# Side-chain changes in a minibinder against TadA

The surface covered by the binder lay on TadA, the tRNA adenosine(34) deaminase of Buchnera aphidicola, and consisted mainly of a helical face and a neighboring strand.

Target sequence: MCIDNTQYTSDLNSKKDQLWMQYALILANHAKFNGEVPVGAVLVFDGYMIGSGFNCSIANHDPTAHAEIFALKEGGKILKNYRLKNTTLYVTLAPCIMCLGAIIHSRINRLVIGTRHTFQKEKEYDTTYIFKKLQNKIIVDQSFFLKKCTTLITNFFKNKRH

Starting binder, 93 residues: QHKDIMELFEEFLKLFKKLRKKFSGNDDSEEFFESLFEAFFKAMKRLQEFFREPRDKMDPESREEMMEILEEFLEIMDEILDKFYDEYKKRKQ

The two are predicted to dock like this:
Amino acid sequence: MCIDNTQYTSDLNSKKDQLWMQYALILANHAKFNGEVPVGAVLVFDGYMIGSGFNCSIANHDPTAHAEIFALKEGGKILKNYRLKNTTLYVTLAPCIMCLGAIIHSRINRLVIGTRHTFQKEKEYDTTYIFKKLQNKIIVDQSFFLKKCTTLITNFFKNKRH
Amino acid sequence: QHKDIMELFEEFLKLFKKLRKKFSGNDDSEEFFESLFEAFFKAMKRLQEFFREPRDKMDPESREEMMEILEEFLEIMDEILDKFYDEYKKRKQ
């Protein structure tokens, strides 16, 4: 009885995480279609998407035009608050140092990451300190879609080498 | 609103069926994929607005129906990306 309820609830939560990471992956593929680094992000509050974004730094001529920033901005407008408590952010690639700062300021409850490997330049910045500060306030989880997220980013940068 | 989302979903399905037909016989244009992404994201935006104030907008049964529509939408788009888009890009290179 108790075990059955726990398994049923766990399966529903896992299915919802898969749903939102799946949408984030679609956003990432859209960025890829546009010639951008393929990163997508989805912000969820109380089971609803309240923000989303994809990388468009090249098209917008804007070094801050990252998927996470758009998702957080849209979420803030919808919640009418810069503190995005009780939200989960899904992102296909571990955030850069800029987006980690934005995530910390946003007070989201949970961050779900598709892949942590930054392809061919995985040593660009050491974000260990920032993640350590983040994990004291924010739950950080790994998506089931690790392989799909990794393949998308590594294939993109492999094609860009030439 | 619910009716509007169903109409956008039907429009998306029409584009998907057109994609399948073209992949059987002819190359698709980049313009077609741009239109497909635009239609998909327009529908997703309407779903987002529909869920913006969840306590006030839907009974639980209608809400579950909309979540099932969302899931189907995402599965269809996954199929497009996994089976058609990458193949289209390979042919154009």

Binder helix 2 lay across target Y23, I26, H30 and F33 and reached the strand at Y48 to I50, while helix 3 ran from target L19 to K32. Each step altered the working design, the best binder up to that point. All structures and changes in binding were predicted, not measured.

## 1. D78L

In helix 3, D78L replaced an aspartate hydrogen-bonded to target Q22. Predicted binding was improved, and the change was kept. The leucine lay against target Q22, L25 and I26, although binder F41 lost touch with I26. Covering this largely nonpolar patch probably outweighed the lost hydrogen bond.

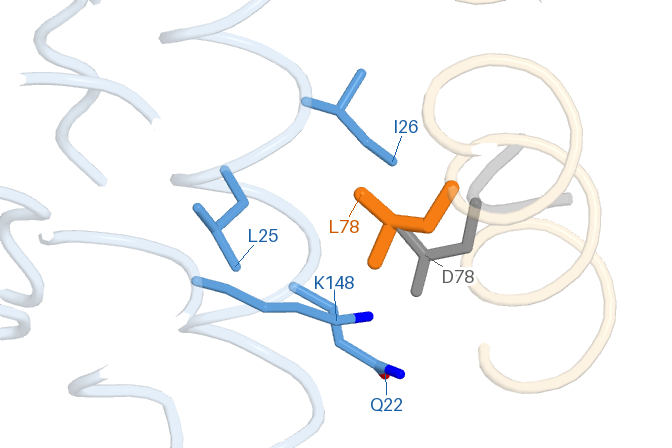
D78L near target Q22, L25, I26 and K148, with the old side chain gray, the new one orange and target residues blue. In every panel, a dashed line is a polar contact in that particular model; the text follows the consensus of the predictions, so the two can differ.

## 2. R52L and D82E

Binder R52, in helix 2, rested on target I78, and D82, in helix 3, formed a salt bridge with target K148. With R52L and D82E, the design was predicted to bind more tightly, and both were carried forward. Each kept its partner. Leucine may have suited the nonpolar isoleucine, or the longer acid may have reached the lysine more easily.

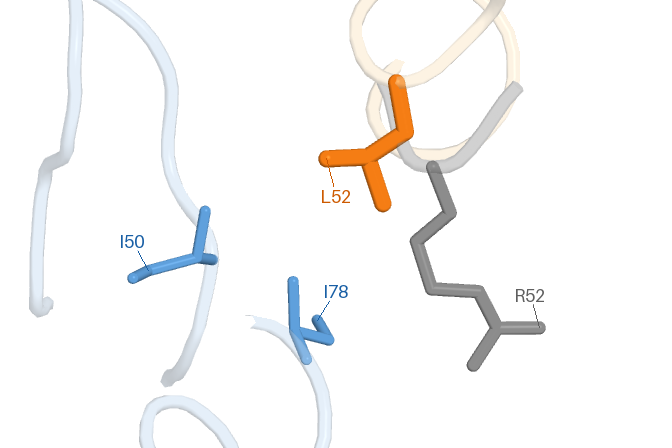
R52L beside target I50 and I78.

## 3. F41H and L70F

F41H altered a helix 2 ring touching target L27 and H30, and L70F a helix 3 leucine touching target L19 and W20. The calculation strongly disfavored the pair, which was dropped. Binder F70 retained both neighbors, whereas H41 made no lasting contact. The smaller, more polar histidine was therefore the likelier cause.

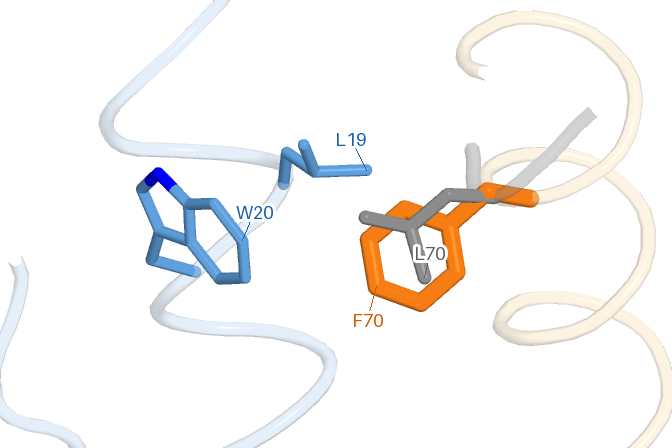
L70F with target L19 and W20.

## 4. F33W, F37Y, F41L and L78W

These changes replaced binder F33 (against target F33), F37 (against target N29, H30 and F33), F41 (against target L27 and H30) and L78 (against target Q22, L25 and I26). The variant was far inferior by the score and was discarded. It could not be placed reliably on the target, so no contacts explained the result. Three enlarged side chains may have crowded the interface.

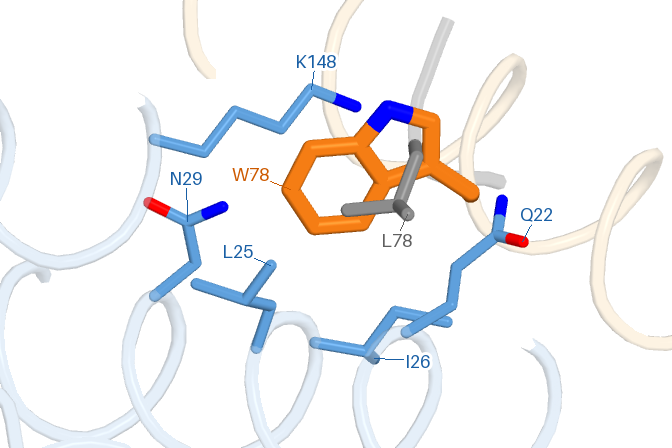
L78W among target Q22, L25, I26, N29 and K148.

## 5. F37L and Q48N

F37L removed the ring lying on target N29, H30 and F33. Q48N shortened a helix 2 glutamine hydrogen-bonded to target E74 and the backbone of target M49. Predicted binding was greatly reduced, and neither change was kept. Binder L37 only grazed target H30, and N48 touched M49 without either hydrogen bond. Both replacements seemed too short for their sites.

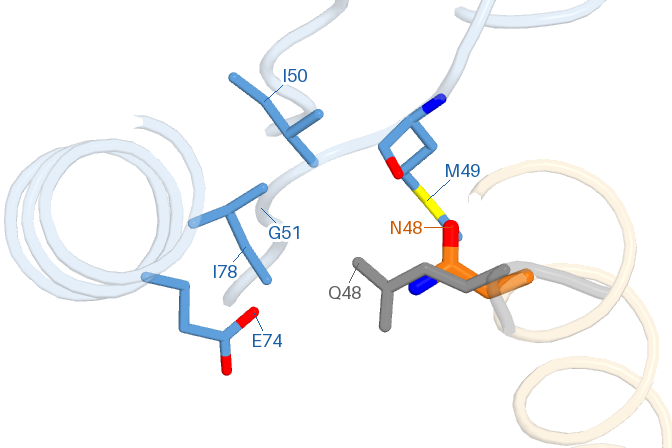
Q48N near target M49, I50 and E74.

## 6. F40R

F40R put a charge in place of a helix 2 ring covering target Y23 and I26. The model made this variant less likely to bind, so F40 stayed. The binder shifted, with R40 hydrogen-bonding to target H30 and touching target F33, while binder F33 and F37 lost contacts. The hydrophobic patch apparently needed a nonpolar cover.

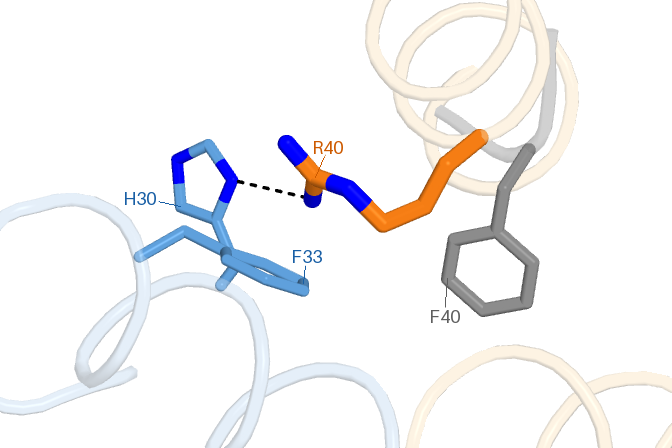
F40R with target H30 and F33, the old binder laid onto the new pose.

## 7. E34D, F40G, R63Y and L81S

Binder E34 touched target F33, F40 covered target Y23 and I26, and L81 met target I26 and N29. Binder R63 hydrogen-bonded to target Y48 and the D46 backbone. The four changes were predicted to weaken binding and were set aside. In a displaced complex, binder D34 and G40 lacked stable contacts, S81 kept only N29, and Y63 lay on target G47 and Y48, bonding to the G47 backbone. Lost nonpolar bulk at positions 40 and 81 plausibly contributed.

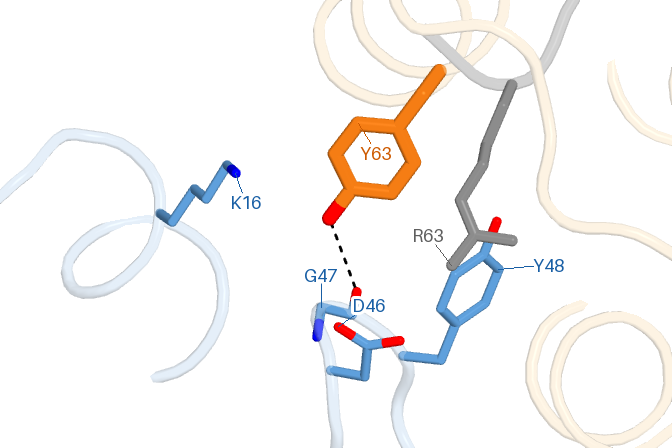
R63Y beside target D46, G47 and Y48.

## 8. E30M, E71K, E75D and Y85Q

Before these changes, binder E30 touched target F33, E71 touched target L19, E75 brushed target Q22, and Y85 lay against target K32. The combination was inferior by the score and was not adopted. The binder moved: M30 stayed on target F33, K71 only skimmed L19 and Q22, and D75 and Q85 hydrogen-bonded to Q22 and N29, respectively. Those exposed bonds perhaps repaid little, but the contacts singled out no cause.

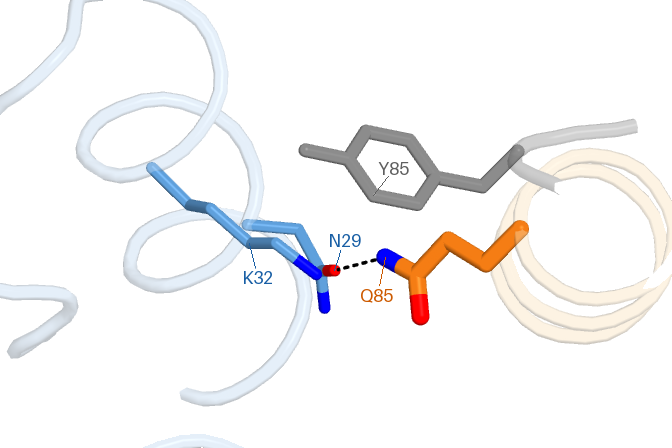
Y85Q near target N29 and K32.

## 9. E38D, L70F, L74V and K89E

Binder E38 had no persistent partner, L70 touched target L19 and W20, L74 met target L19, Q22, Y23 and I26, and K89 grazed target N159. The calculation favored the set, and all four changes entered the working design. Binder F70 now also reached target Y23, which V74 had released, suggesting that the smaller valine made room for the ring. Binder E89 lay against the oppositely charged target K32, D38 remained unengaged, and F41 regained target I26. No change could be credited alone, but the result further implicated F41H in step 3.

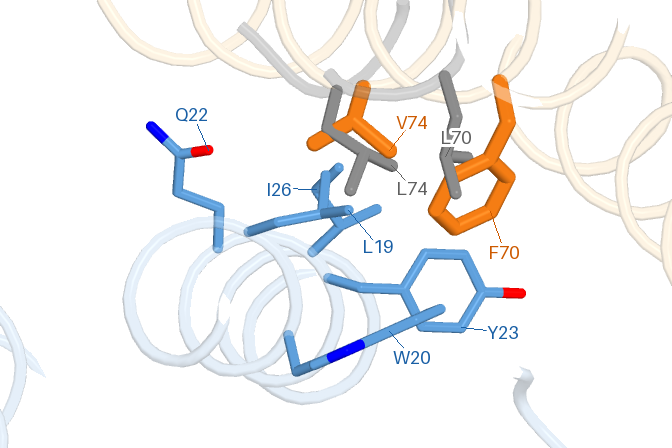
L74V and L70F against target L19, W20, Q22, Y23 and I26.

## 10. E30D, E34Y, F51L and F70I

Binder E30 and E34 both touched target F33, F51 rested on target Y48, and F70 spanned target L19, W20 and Y23. Predicted binding was reduced, and the changes were abandoned. Binder Y34 added a hydrogen bond to the target F33 backbone and L51 kept Y48, but D30 disengaged and I70 held only L19. Lost packing against two target rings was a plausible cost, as was the broken bond from binder Q48 to target E74.

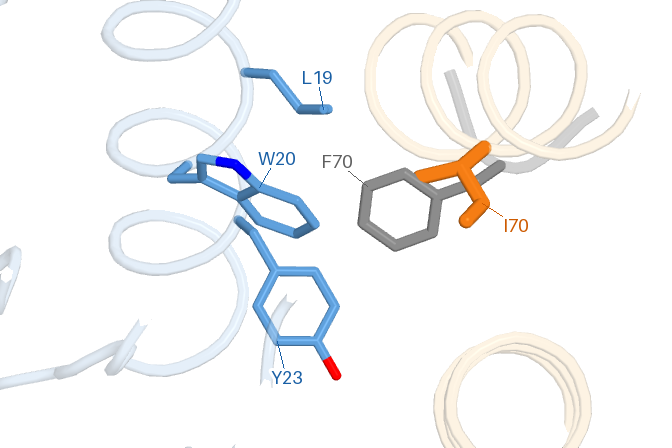
F70I beside target L19, W20 and Y23.

## 11. Q48A and R63E

These changes removed hydrogen bonds from binder Q48 to target M49 and E74, and from binder R63 to target Y48. The variant was predicted to bind more weakly and was rejected. It sat differently on the target, with A48 against Y23 and E63 in a salt bridge with K16. The original bonds had probably helped fix the binder's position along the strand.

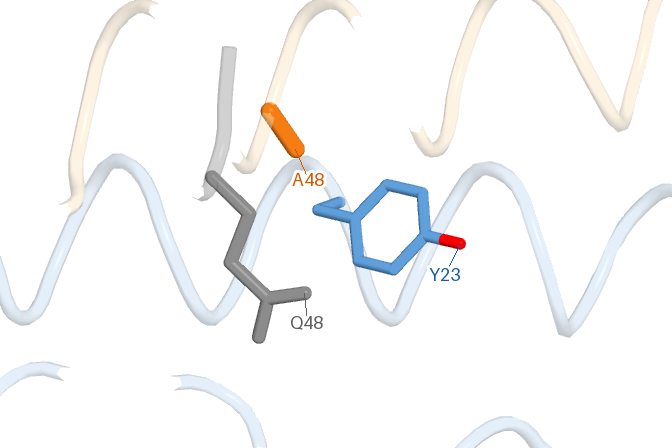
Q48A with target Y23, the old binder laid onto the new pose.

## 12. F37Y and E71D

F37Y added a hydroxyl to the ring contacting target N29, H30 and F33, and E71D shortened the acid beside target L19. By the model, the pair was much less likely to bind, and the working design stood. Binder D71 still touched L19, but Y37 retained only H30. The site may have been too snug to accept a polar hydroxyl.

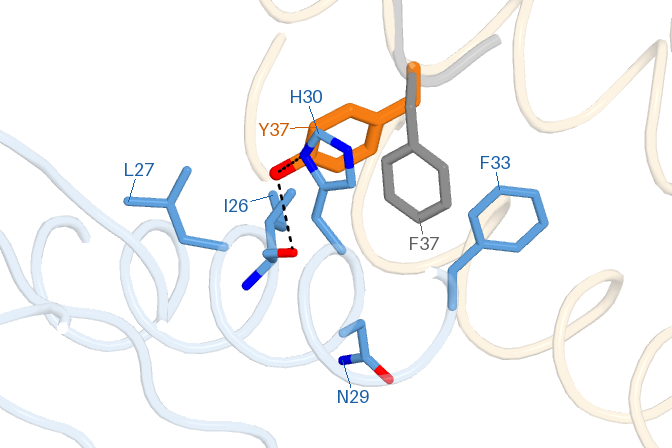
F37Y among target I26, L27, N29, H30 and F33.

## 13. F40T, L52F, E71K and L81M

Binder F40 covered target Y23 and I26, L52 touched target I78, E71 touched target L19, and L81 met target I26 and N29. Predicted binding fell sharply, and none of the changes was retained. Binder F52 spread onto target Y48, M49 and I50, K71 kept L19, and M81 kept only I26. Binder T40 scarcely reached I26, and Q48 lost its bond to the target M49 backbone. Uncovering the hydrophobic patch may have outweighed the broader strand contact.

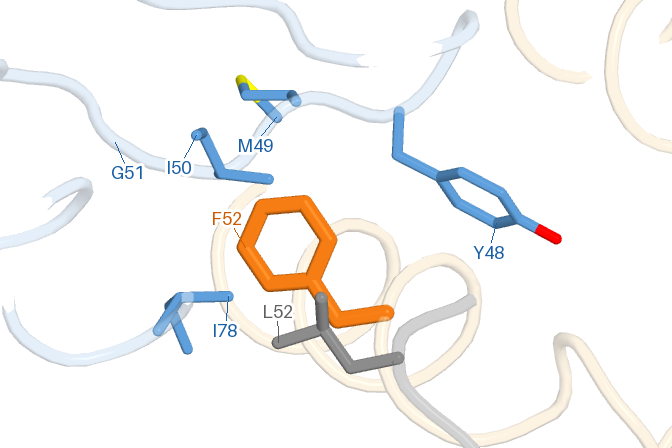
L52F near target Y48, M49, I50 and I78.

## 14. E34I and L78D

E34I replaced the glutamate on target F33, and L78D restored aspartate where leucine touched target Q22 and I26. Predicted binding was essentially unchanged, so the working design was kept. Binder I34 brushed target F33 and N34, while D78 formed a salt bridge with target K148. That bridge, with a new one from binder K45 to target E74, may have offset the lost packing. Leucine's advantage in step 1 thus seemed to depend on its surroundings.

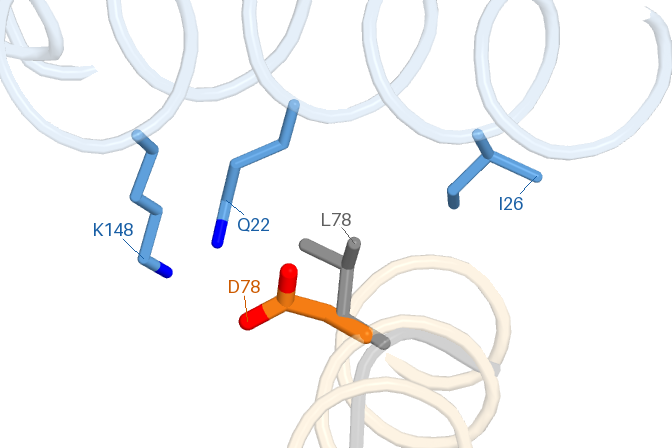
L78D with target Q22, I26 and K148.

## 15. F37K

F37K alone replaced the ring on target N29, H30 and F33. The design was predicted to bind far more weakly, and phenylalanine remained. Binder K37 hydrogen-bonded to target N34 and the F33 backbone, but the complex rearranged, and binder E30, F33 and F40 lost contacts. Together with the leucine and tyrosine variants, this suggested that the phenylalanine seated helix 2.

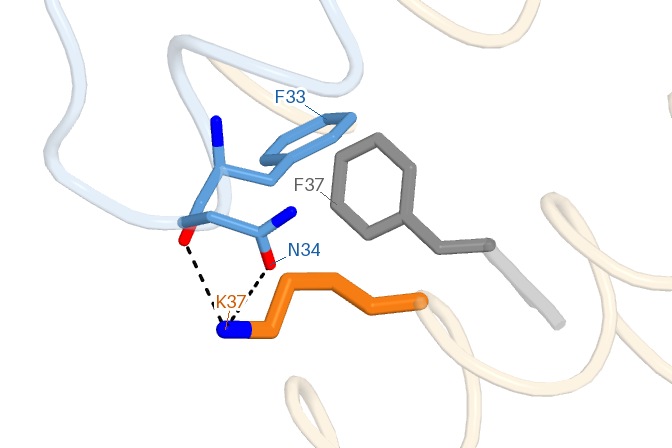
F37K with target F33 and N34, the old binder laid onto the new pose.

## 16. E89D

E89D shortened the helix 3 acid lying against target K32. The score was about level, and glutamate was retained. Binder D89 formed a salt bridge with K32, which probably added little at this solvent-exposed edge.

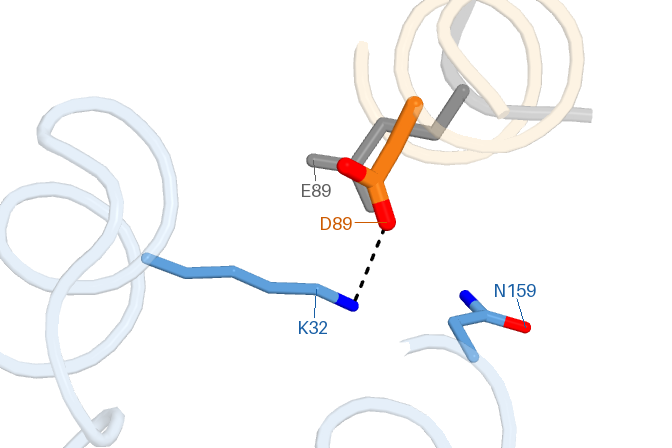
E89D near target K32 and N159.

## 17. E71T

E71T removed the charge from a helix 3 residue touching target L19. The calculation showed no clear preference, and the change was not taken up. Threonine also touched L19, so the contact apparently did not require an acid.

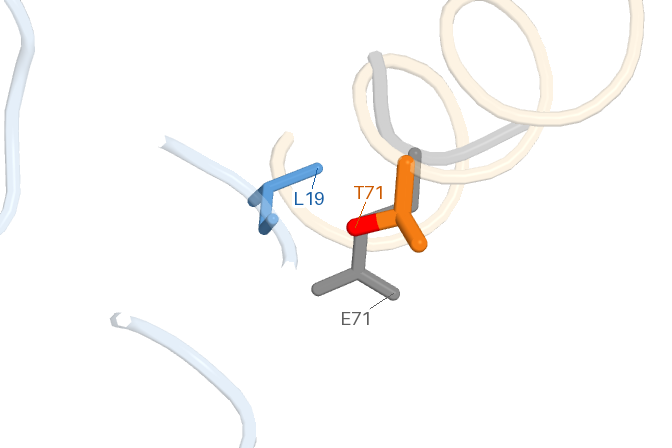
E71T beside target L19.

## The final design and the target's preferences

The best design came from step 9 and carried E38D, R52L, L70F, L74V, D78L, D82E and K89E. It was predicted to bind far more tightly than the starting binder, with a confidently modelled interface.

Final sequence: QHKDIMELFEEFLKLFKKLRKKFSGNDDSEEFFESLFDAFFKAMKRLQEFFLEPRDKMDPESREEMMEIFEEFVEIMLEILEKFYDEYEKRKQ

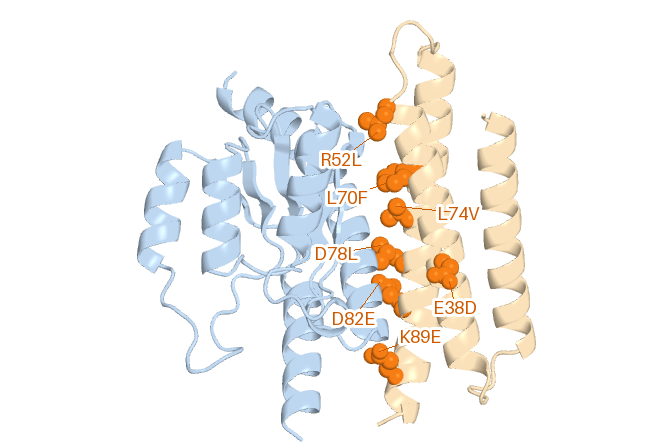
The final complex, with the target pale blue, the binder pale orange and side chains that differ from the start as orange spheres.

The predictions favored a hydrophobic cover for the target's helical face, centered on binder F37, F40 and F41. Single changes supported F37, against target N29, H30 and F33, and F40, against target Y23 and I26. The case for F41 rested on combined changes. In helix 3, the calculations favored phenylalanine at 70 in a set that included valine at 74, together covering target L19 to I26. Leucine suited position 78, although aspartate was tolerated in one later combination.

Near the strand, the favored designs kept binder Q48 and R63 as hydrogen-bonding partners, with a leucine at 52 against target I78. Acids at binder positions 82 and 89 complemented target K148 and K32, while position 89 accepted either acid and 71 accepted threonine. The predictions argued against shrinking the three central phenylalanines or making them polar or charged, even where the replacement gained hydrogen bonds.